# Nanobody mutations against secondary thiamine-phosphate synthase

This site on a gammaproteobacterial secondary thiamine-phosphate synthase asks a binder to satisfy charges of both signs. The target's acidic E19, E23, E53 and D58 share the surface with its basic R13 and R61, while its A55, P57 and W115 offer nonpolar footholds. The structures and outcomes below all came from computation, and none was checked by experiment.

Target sequence: MHSASTVLSLQTRGGQLVEFTTELERWVAQQPITEGLCSVWLRHTSAGLIVCENADPDVQRDLRRYLWDLVPDGDTRFVHTAEGPDDMPAHVRSVLTGCQLSIPIIAGQLQLGTWQGVFVWEFRAQSHRRTLAVSLLGV

Starting nanobody (VHH), the initial lead: QVQLQESGGGLVQAGGSLRLSCKASGIDIRDLNMTWYRQAPGKERELVALIKKTGKSRTVDSVKGRFTISRDNVQNTVYLEMNNLKPEDTAVYYCNAFNSNEGEEYWGQGTQVTVSS

Backbone model:
């Protein structure tokens, strides 16, 4: 049984889906694990961690429009306003999208499908640096 | 300066074929997903076909079996082979380049395809 861990740091712009698939695959390929599990944890409460189609830019445009329509900045239903109009909406978006992924490793490869990528989704309006903890466990 | 230049459009009779080209300059398409869109008069722009930087491709149902997208990373060019053309394929065809890591898009100026009945 082997384990390996790292931390990834990504620079984001407001509302951006930042793909890190290639970086993750490259790191996994360097580890002596052929069968196991890759766990990814986004260490933030105002960003999301998703698996999403990574080819068609319209999918990402539709997702952004849909989620911001569902949970708009400045929604007057929120009482938490001390950190600006986009803070509480970002927390709601984070709750809806989640902060973790579990991706199987088979034959030394992450089992992402042909059209799947892994993304950090920035829910605040300003740029941030977002961190991910990554752990592998297997044989 | 990044530029995408489409070419190969024109007038063709129904049932005919055309090959569109999208030549990129100022950027290397090797790491980009490439997409063909089209826009008919009075209609919204629609996706037609895409090809990932990995070479995997997809076409929309309305052109499946008739259109094929391909890329030549050495020539920095993307192609759309259009066969068995129909009048409803008449549109301006646009090339799009997308960098999912940076969230950046580039668009060409478009090339007119006109299919007469």
């Amino acid at each position: 049984m082997h384990s390996a861990s790292t931390v990834l740091s990504l620079q984001t712009r407001g509302g951006q889906l930042v793909e890190f698939t290639t970086e993750l695959e490259r790191w996994v390929a360097q580890q002596p694990i052929t069968e196991g599990l890759c766990s990814v944890w986004l260490r933030h409460t105002s960003a999301g961690l998703i698996v999403c189609e990574n080819a068609d830019p319209d999918v990402q445009r539709d997702l952004r429009r849909y989620l911001w329509d569902l949970v708009p900045d400045g929604d007057t239903r929120f009482v938490h306003t001390a950190e600006g109009p986009d803070d509480m909406p970002a927390h709601v978006r984070s709750v809806l999208t989640g902060c973790q992924l579990s991706i199987p490793i088979i034959a030394g490869q992450l089992q992402l499908g042909t059209w799947q990528g892994v993304f950090v989704w920035e829910f605040r309006a300003q740029s941030h640096r977002r961190t991910l903890a990554v752990s592998l466990l297997g044989v | 300066q990044v530029q995408l230049q489409e070419s190969g459009g024109g007038l063709v009779q129904a049932g005919g074929s055309l090959r569109l080209s999208c030549k990129a300059s100022g950027i290397d398409i090797r790491d980009l997903n490439m997409t063909w869109y089209r826009q008919a008069p009075g209609k919204e722009r629609e996706l037609v076909a895409l090809i990932k930087k990995t070479g995997k491709s997809r076409t929309v149902d309305s052109v499946k079996g008739r259109f094929t997208i391909s890329r030549d990373n050495v020539q920095n060019t993307v192609y759309l082979e259009m066969n068995n053309l129909k009048p409803e394929d008449t549109a301006v065809y646009y090339c799009n380049a997308f960098n999912s890591n940076e969230g950046e898009e580039y668009w060409g100026q478009g090339t007119q395809v006109t299919v007469s009945s």

Numbering is sequential along each chain and follows no antibody scheme. Mutated residues always belong to the binder.

## CDR3 and CDR1 around target E19 and N54

The first trial combined N96L and S100K in CDR3. N96 had grazed target P57 and R61, while S100 had hydrogen-bonded to target E19 and lain against it. Predicted binding was greatly diminished, and the pair was dropped. No reliable complex emerged, so neither change could be singled out.

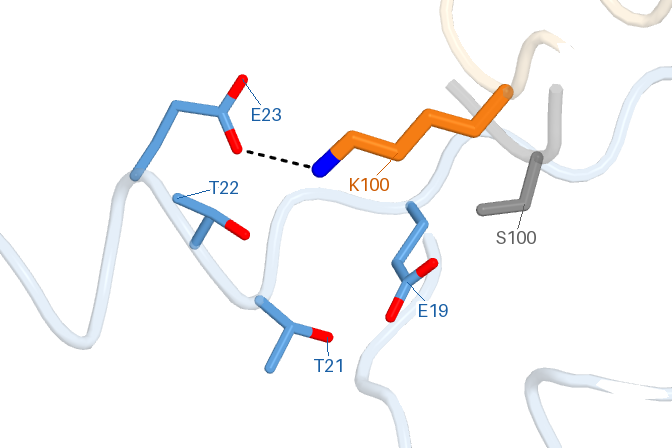
S100K near target E19, T22 and E23, with the old side chain gray, the new one orange and target residues blue. In every panel, a dashed line is a polar contact in that particular model; the text follows the consensus of the predictions, so the two can differ.

The next trial paired S100R with N33V, replacing the same serine and a CDR1 asparagine that hydrogen-bonded to the backbone of target N54. Predicted binding worsened sharply, again without a dependable placement, and the start remained the lead. Valine cannot make asparagine's side-chain bond. A long cation might also fit poorly at position 100 despite the nearby acid, though neither trial tested that alone.

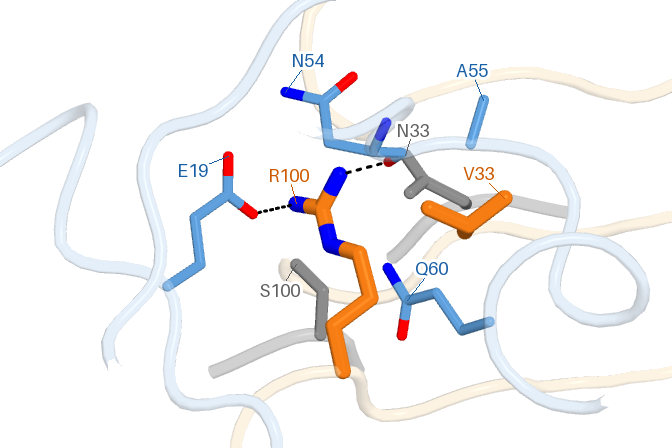
S100R and N33V with target E19, N54, A55 and Q60.

## CDR3 along target R13, Q16 and E23

F98M and N101R came together. F98 had rested on target P57 and Q60, and N101 had hydrogen-bonded to the backbone of target E19. With both, the binder was predicted to hold the target more firmly, and it became the current lead. R101 formed a salt bridge with target E23 and a backbone hydrogen bond to target Q16, whereas M98 only brushed target P57. The new charge pair was a plausible contributor, but the two effects were not separated.

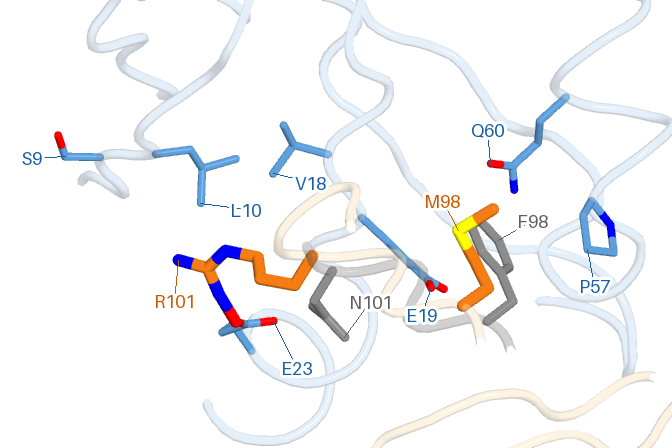
N101R and F98M with target V18, E19, E23, P57 and Q60.

K56N in CDR2 was then combined with G103A in CDR3. K56 had leaned on target T114, and G103 had scarcely reached target R13 and Q16. In this variant, predicted recognition of the target was better, and both mutations were kept. N56 lay against target T114 and W115, while A103 settled onto target Q16. Either closer fit could have helped.

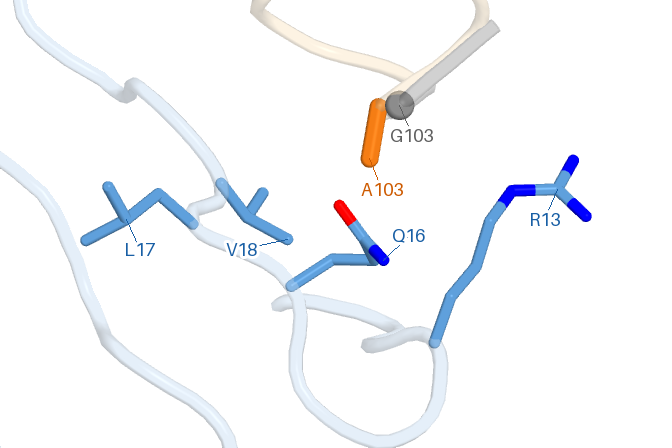
G103A beside target R13, Q16, L17 and V18.

E104L replaced a CDR3 glutamate that both lay against target R13 and formed a salt bridge with it. The result was a predicted improvement on the current lead and was carried forward. L104 kept the packing without the charge pair. An exposed salt bridge may barely repay the cost of shedding water, and leucine probably suited the hydrocarbon stretch of the arginine.

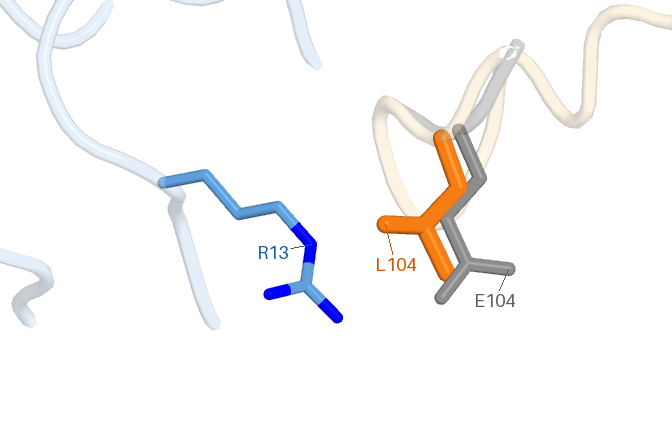
E104L beside target R13.

## CDR2 around target E53 and W115

K52Y and R58V replaced two basic residues. K52 had hydrogen-bonded to target N54 and the backbone of target T114 while lying across target A55 and W115. R58 had formed a salt bridge with target E53. The mutations rendered the binder far less potent at binding in the prediction, and were discarded. No credible complex was found. Losing lysine's bonds, adding a bulky ring or removing the charge pair could each have been responsible.

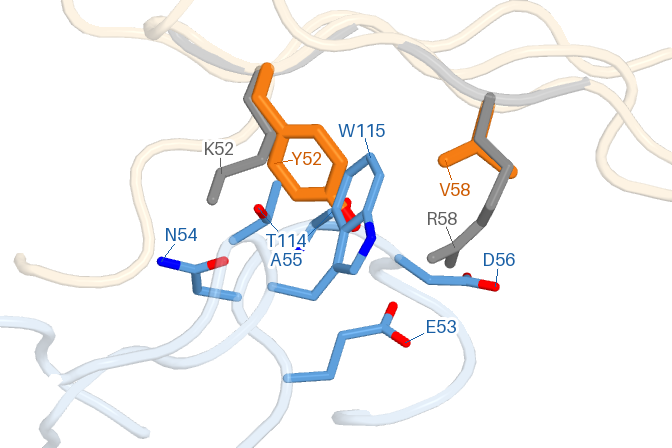
K52Y and R58V, laid onto the earlier design's pose, with target E53, N54, T114 and W115.

## CDR3 near target E23 and R13, and CDR2 position 57

R101F was examined alone, removing the arginine paired with target E23. Predicted binding was diminished, so R101 stayed. The phenylalanine lay against target L10 and E23, but this nonpolar contact apparently did not compensate for the salt bridge.

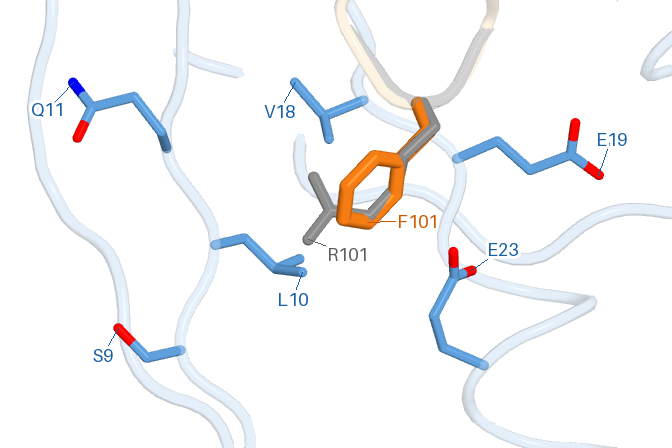
R101F among target L10, V18, E19 and E23.

S57L in CDR2 accompanied E102M in CDR3. S57 had only skimmed target W115, and E102 had hydrogen-bonded through its backbone to target R13. Predicted binding worsened greatly, and neither was kept. The complex could not be placed with confidence, and the old contacts did not explain why, since methionine has the same backbone groups.

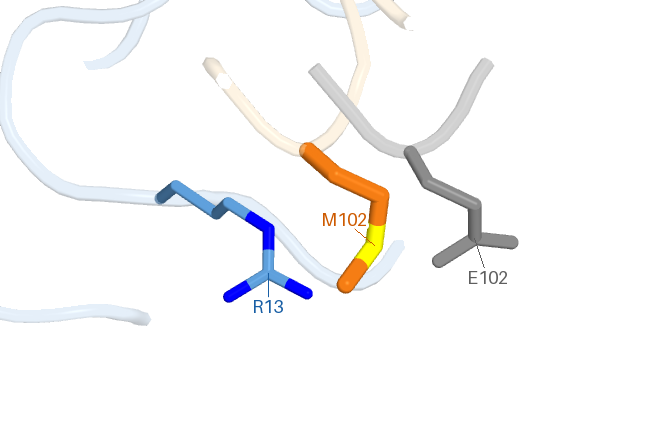
E102M, laid onto the earlier design's pose, beside target R13.

A103G reversed an earlier mutation, removing the methyl group of a residue now resting on target R13 and Q16. With glycine, the binder was predicted to hold the target less firmly, so alanine stayed. G103 made a backbone hydrogen bond to target R13. Elsewhere, binder R58 gained packing on target W115 and R101 a backbone bond to target Q16, but S100 lost its packing on target E19 and L104 on target R13. This reversal isolated a benefit of alanine, probably from filling space and restraining the loop.

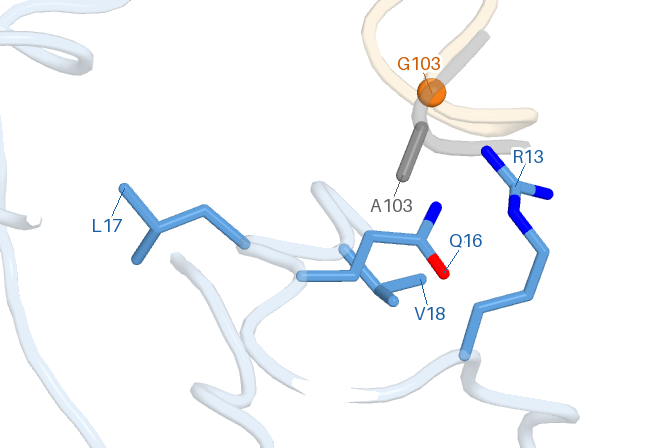
A103G beside target R13, Q16, L17 and V18.

## CDR3 facing target E19, E23 and R61

S100T altered a serine that lay against target E19 and hydrogen-bonded to it, including backbone to backbone. In the S100T variant, predicted recognition was better, making it the current lead. Threonine preserved all these interactions, and binder M98 now rested on target P57. Its branched side chain may have steadied the strand-like backbone pairing while keeping a small hydroxyl group in place.

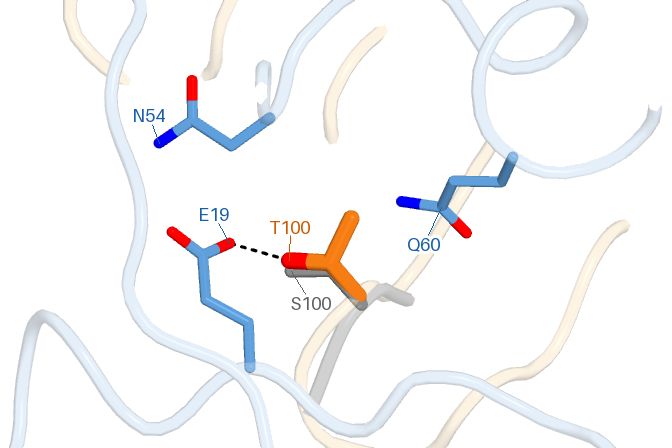
S100T with target E19, N54 and Q60.

E105D shortened the CDR3 glutamate that formed a salt bridge with target R61. This was a large predicted regression from the current lead and was set aside. The bridge survived and binder R101 gained a backbone bond to target Q16, but T100 lost its packing on target E19 and L104 on target R13. The shorter acid may have reached its partner by pulling the loop out of position.

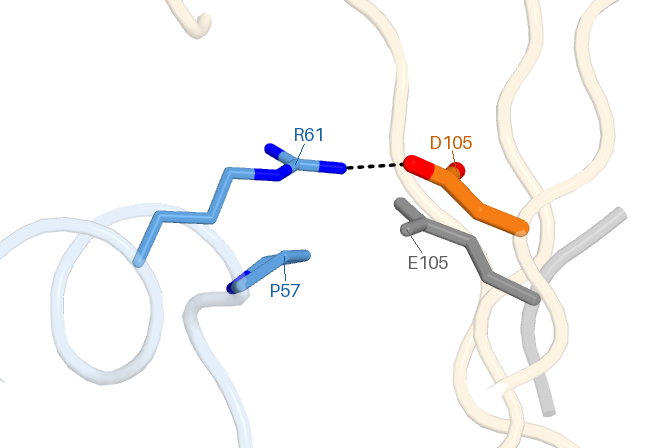
E105D with target P57 and R61.

E105Y replaced the same bridging glutamate with an aromatic residue. It rendered the binder less potent at binding in the prediction, though less drastically than aspartate, and E105 stayed. Tyrosine lay on target P57 and hydrogen-bonded to target Q60, giving up the bridge to target R61. Together, the two trials suggested that both charge and reach mattered here.

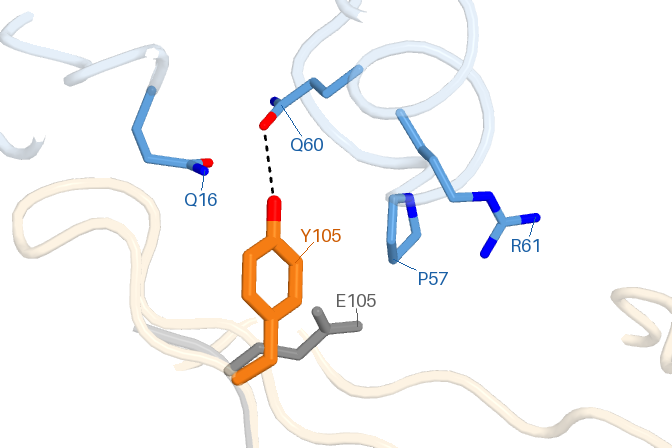
E105Y with target Q16, P57, Q60 and R61.

R101K and L104F were examined together, changing the arginine paired with target E23 and the leucine resting on target R13. Predicted binding was greatly diminished, and the lead was unchanged. Yet K101 retained the salt bridge and lay against target E23, F104 still rested on target R13, and binder A103 gained a backbone bond to that arginine. These contacts did not account for the loss.

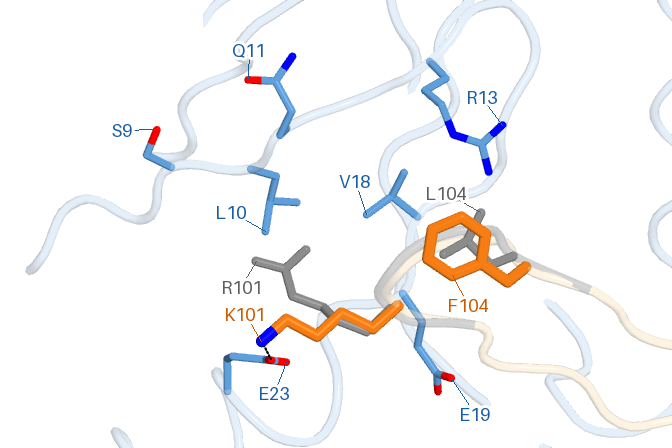
R101K and L104F with target L10, R13, E19 and E23.

## CDR2 and CDR3 around target T22, E19 and A55

K53R in CDR2 was paired with T100P. K53 had made only glancing contact with target T22, while T100 had lain against target E19 and bonded to it through side chain and backbone. Predicted binding worsened, and both were dropped. R53 gained a salt bridge with target E19 and a hydrogen bond to target T22. P100 kept the packing and a backbone bond but lacked the hydroxyl, and binder M98 slipped off target P57. These losses may have outweighed the gains, although neither mutation was tested alone.

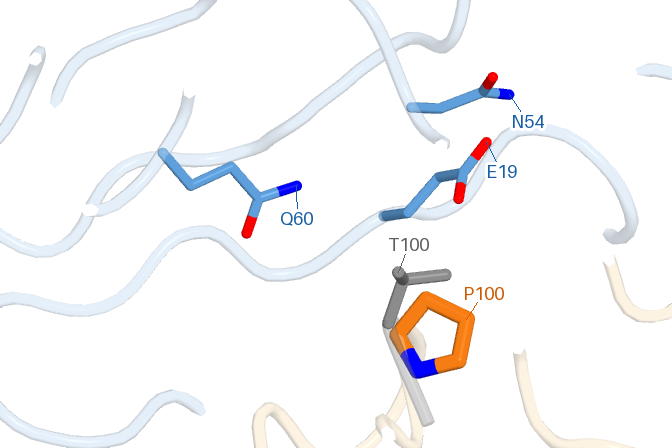
T100P with target E19, N54 and Q60.

L50V trimmed a CDR2 leucine that spanned target A55, D56 and W115. With valine, the binder was predicted to hold the target about as firmly, and the lead kept L50. V50 rested only on target A55, suggesting that leucine's extra reach contributed little.

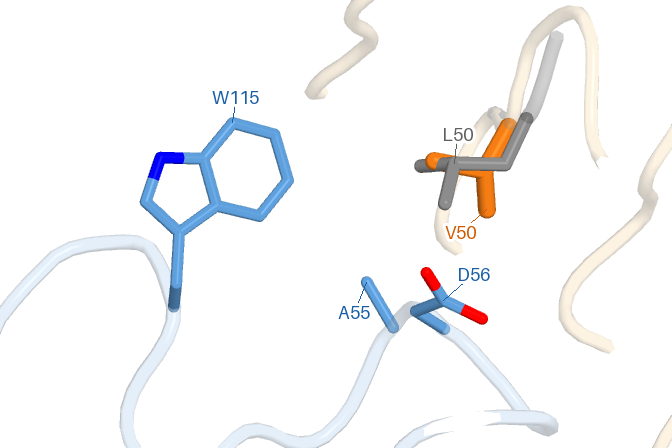
L50V with target A55, D56 and W115.

## What the predictions favored

The best design carried K56N, F98M, S100T, N101R, G103A and E104L. It was predicted to bind far better than the start, with a confidently modelled interface.

Final sequence: QVQLQESGGGLVQAGGSLRLSCKASGIDIRDLNMTWYRQAPGKERELVALIKKTGNSRTVDSVKGRFTISRDNVQNTVYLEMNNLKPEDTAVYYCNAMNTREALEYWGQGTQVTVSS

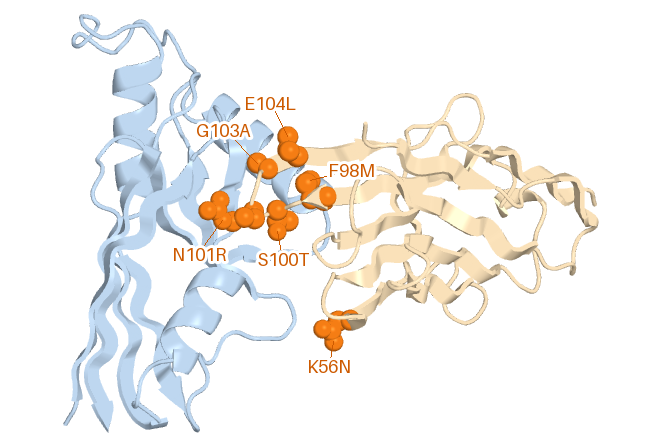
The whole final complex, with the target pale blue, the binder pale orange and side chains that differ from the start as orange spheres.

CDR3 carried much of the modelled interface. The predictions favored threonine at 100 against target E19, arginine at 101 for target E23, alanine at 103 against target Q16, leucine at 104 along target R13, and a full-length glutamate at 105 for target R61. Binder N33 and K52 hydrogen-bonded to target N54, R58 paired with target E53, and framework Y37 bonded to target D58 and R61, though none was varied alone. Position 50 tolerated a smaller aliphatic residue.

The predictions argued against glycine at 103, aspartate at 105, and aromatic replacements for the charges at 101 and 105. Paired mutations also gave reason for caution with long cations or proline at 100, and with replacing K52 and R58 together. Overall, the models favored a closely fitting CDR3, and adding or preserving a salt bridge did not by itself ensure a better design.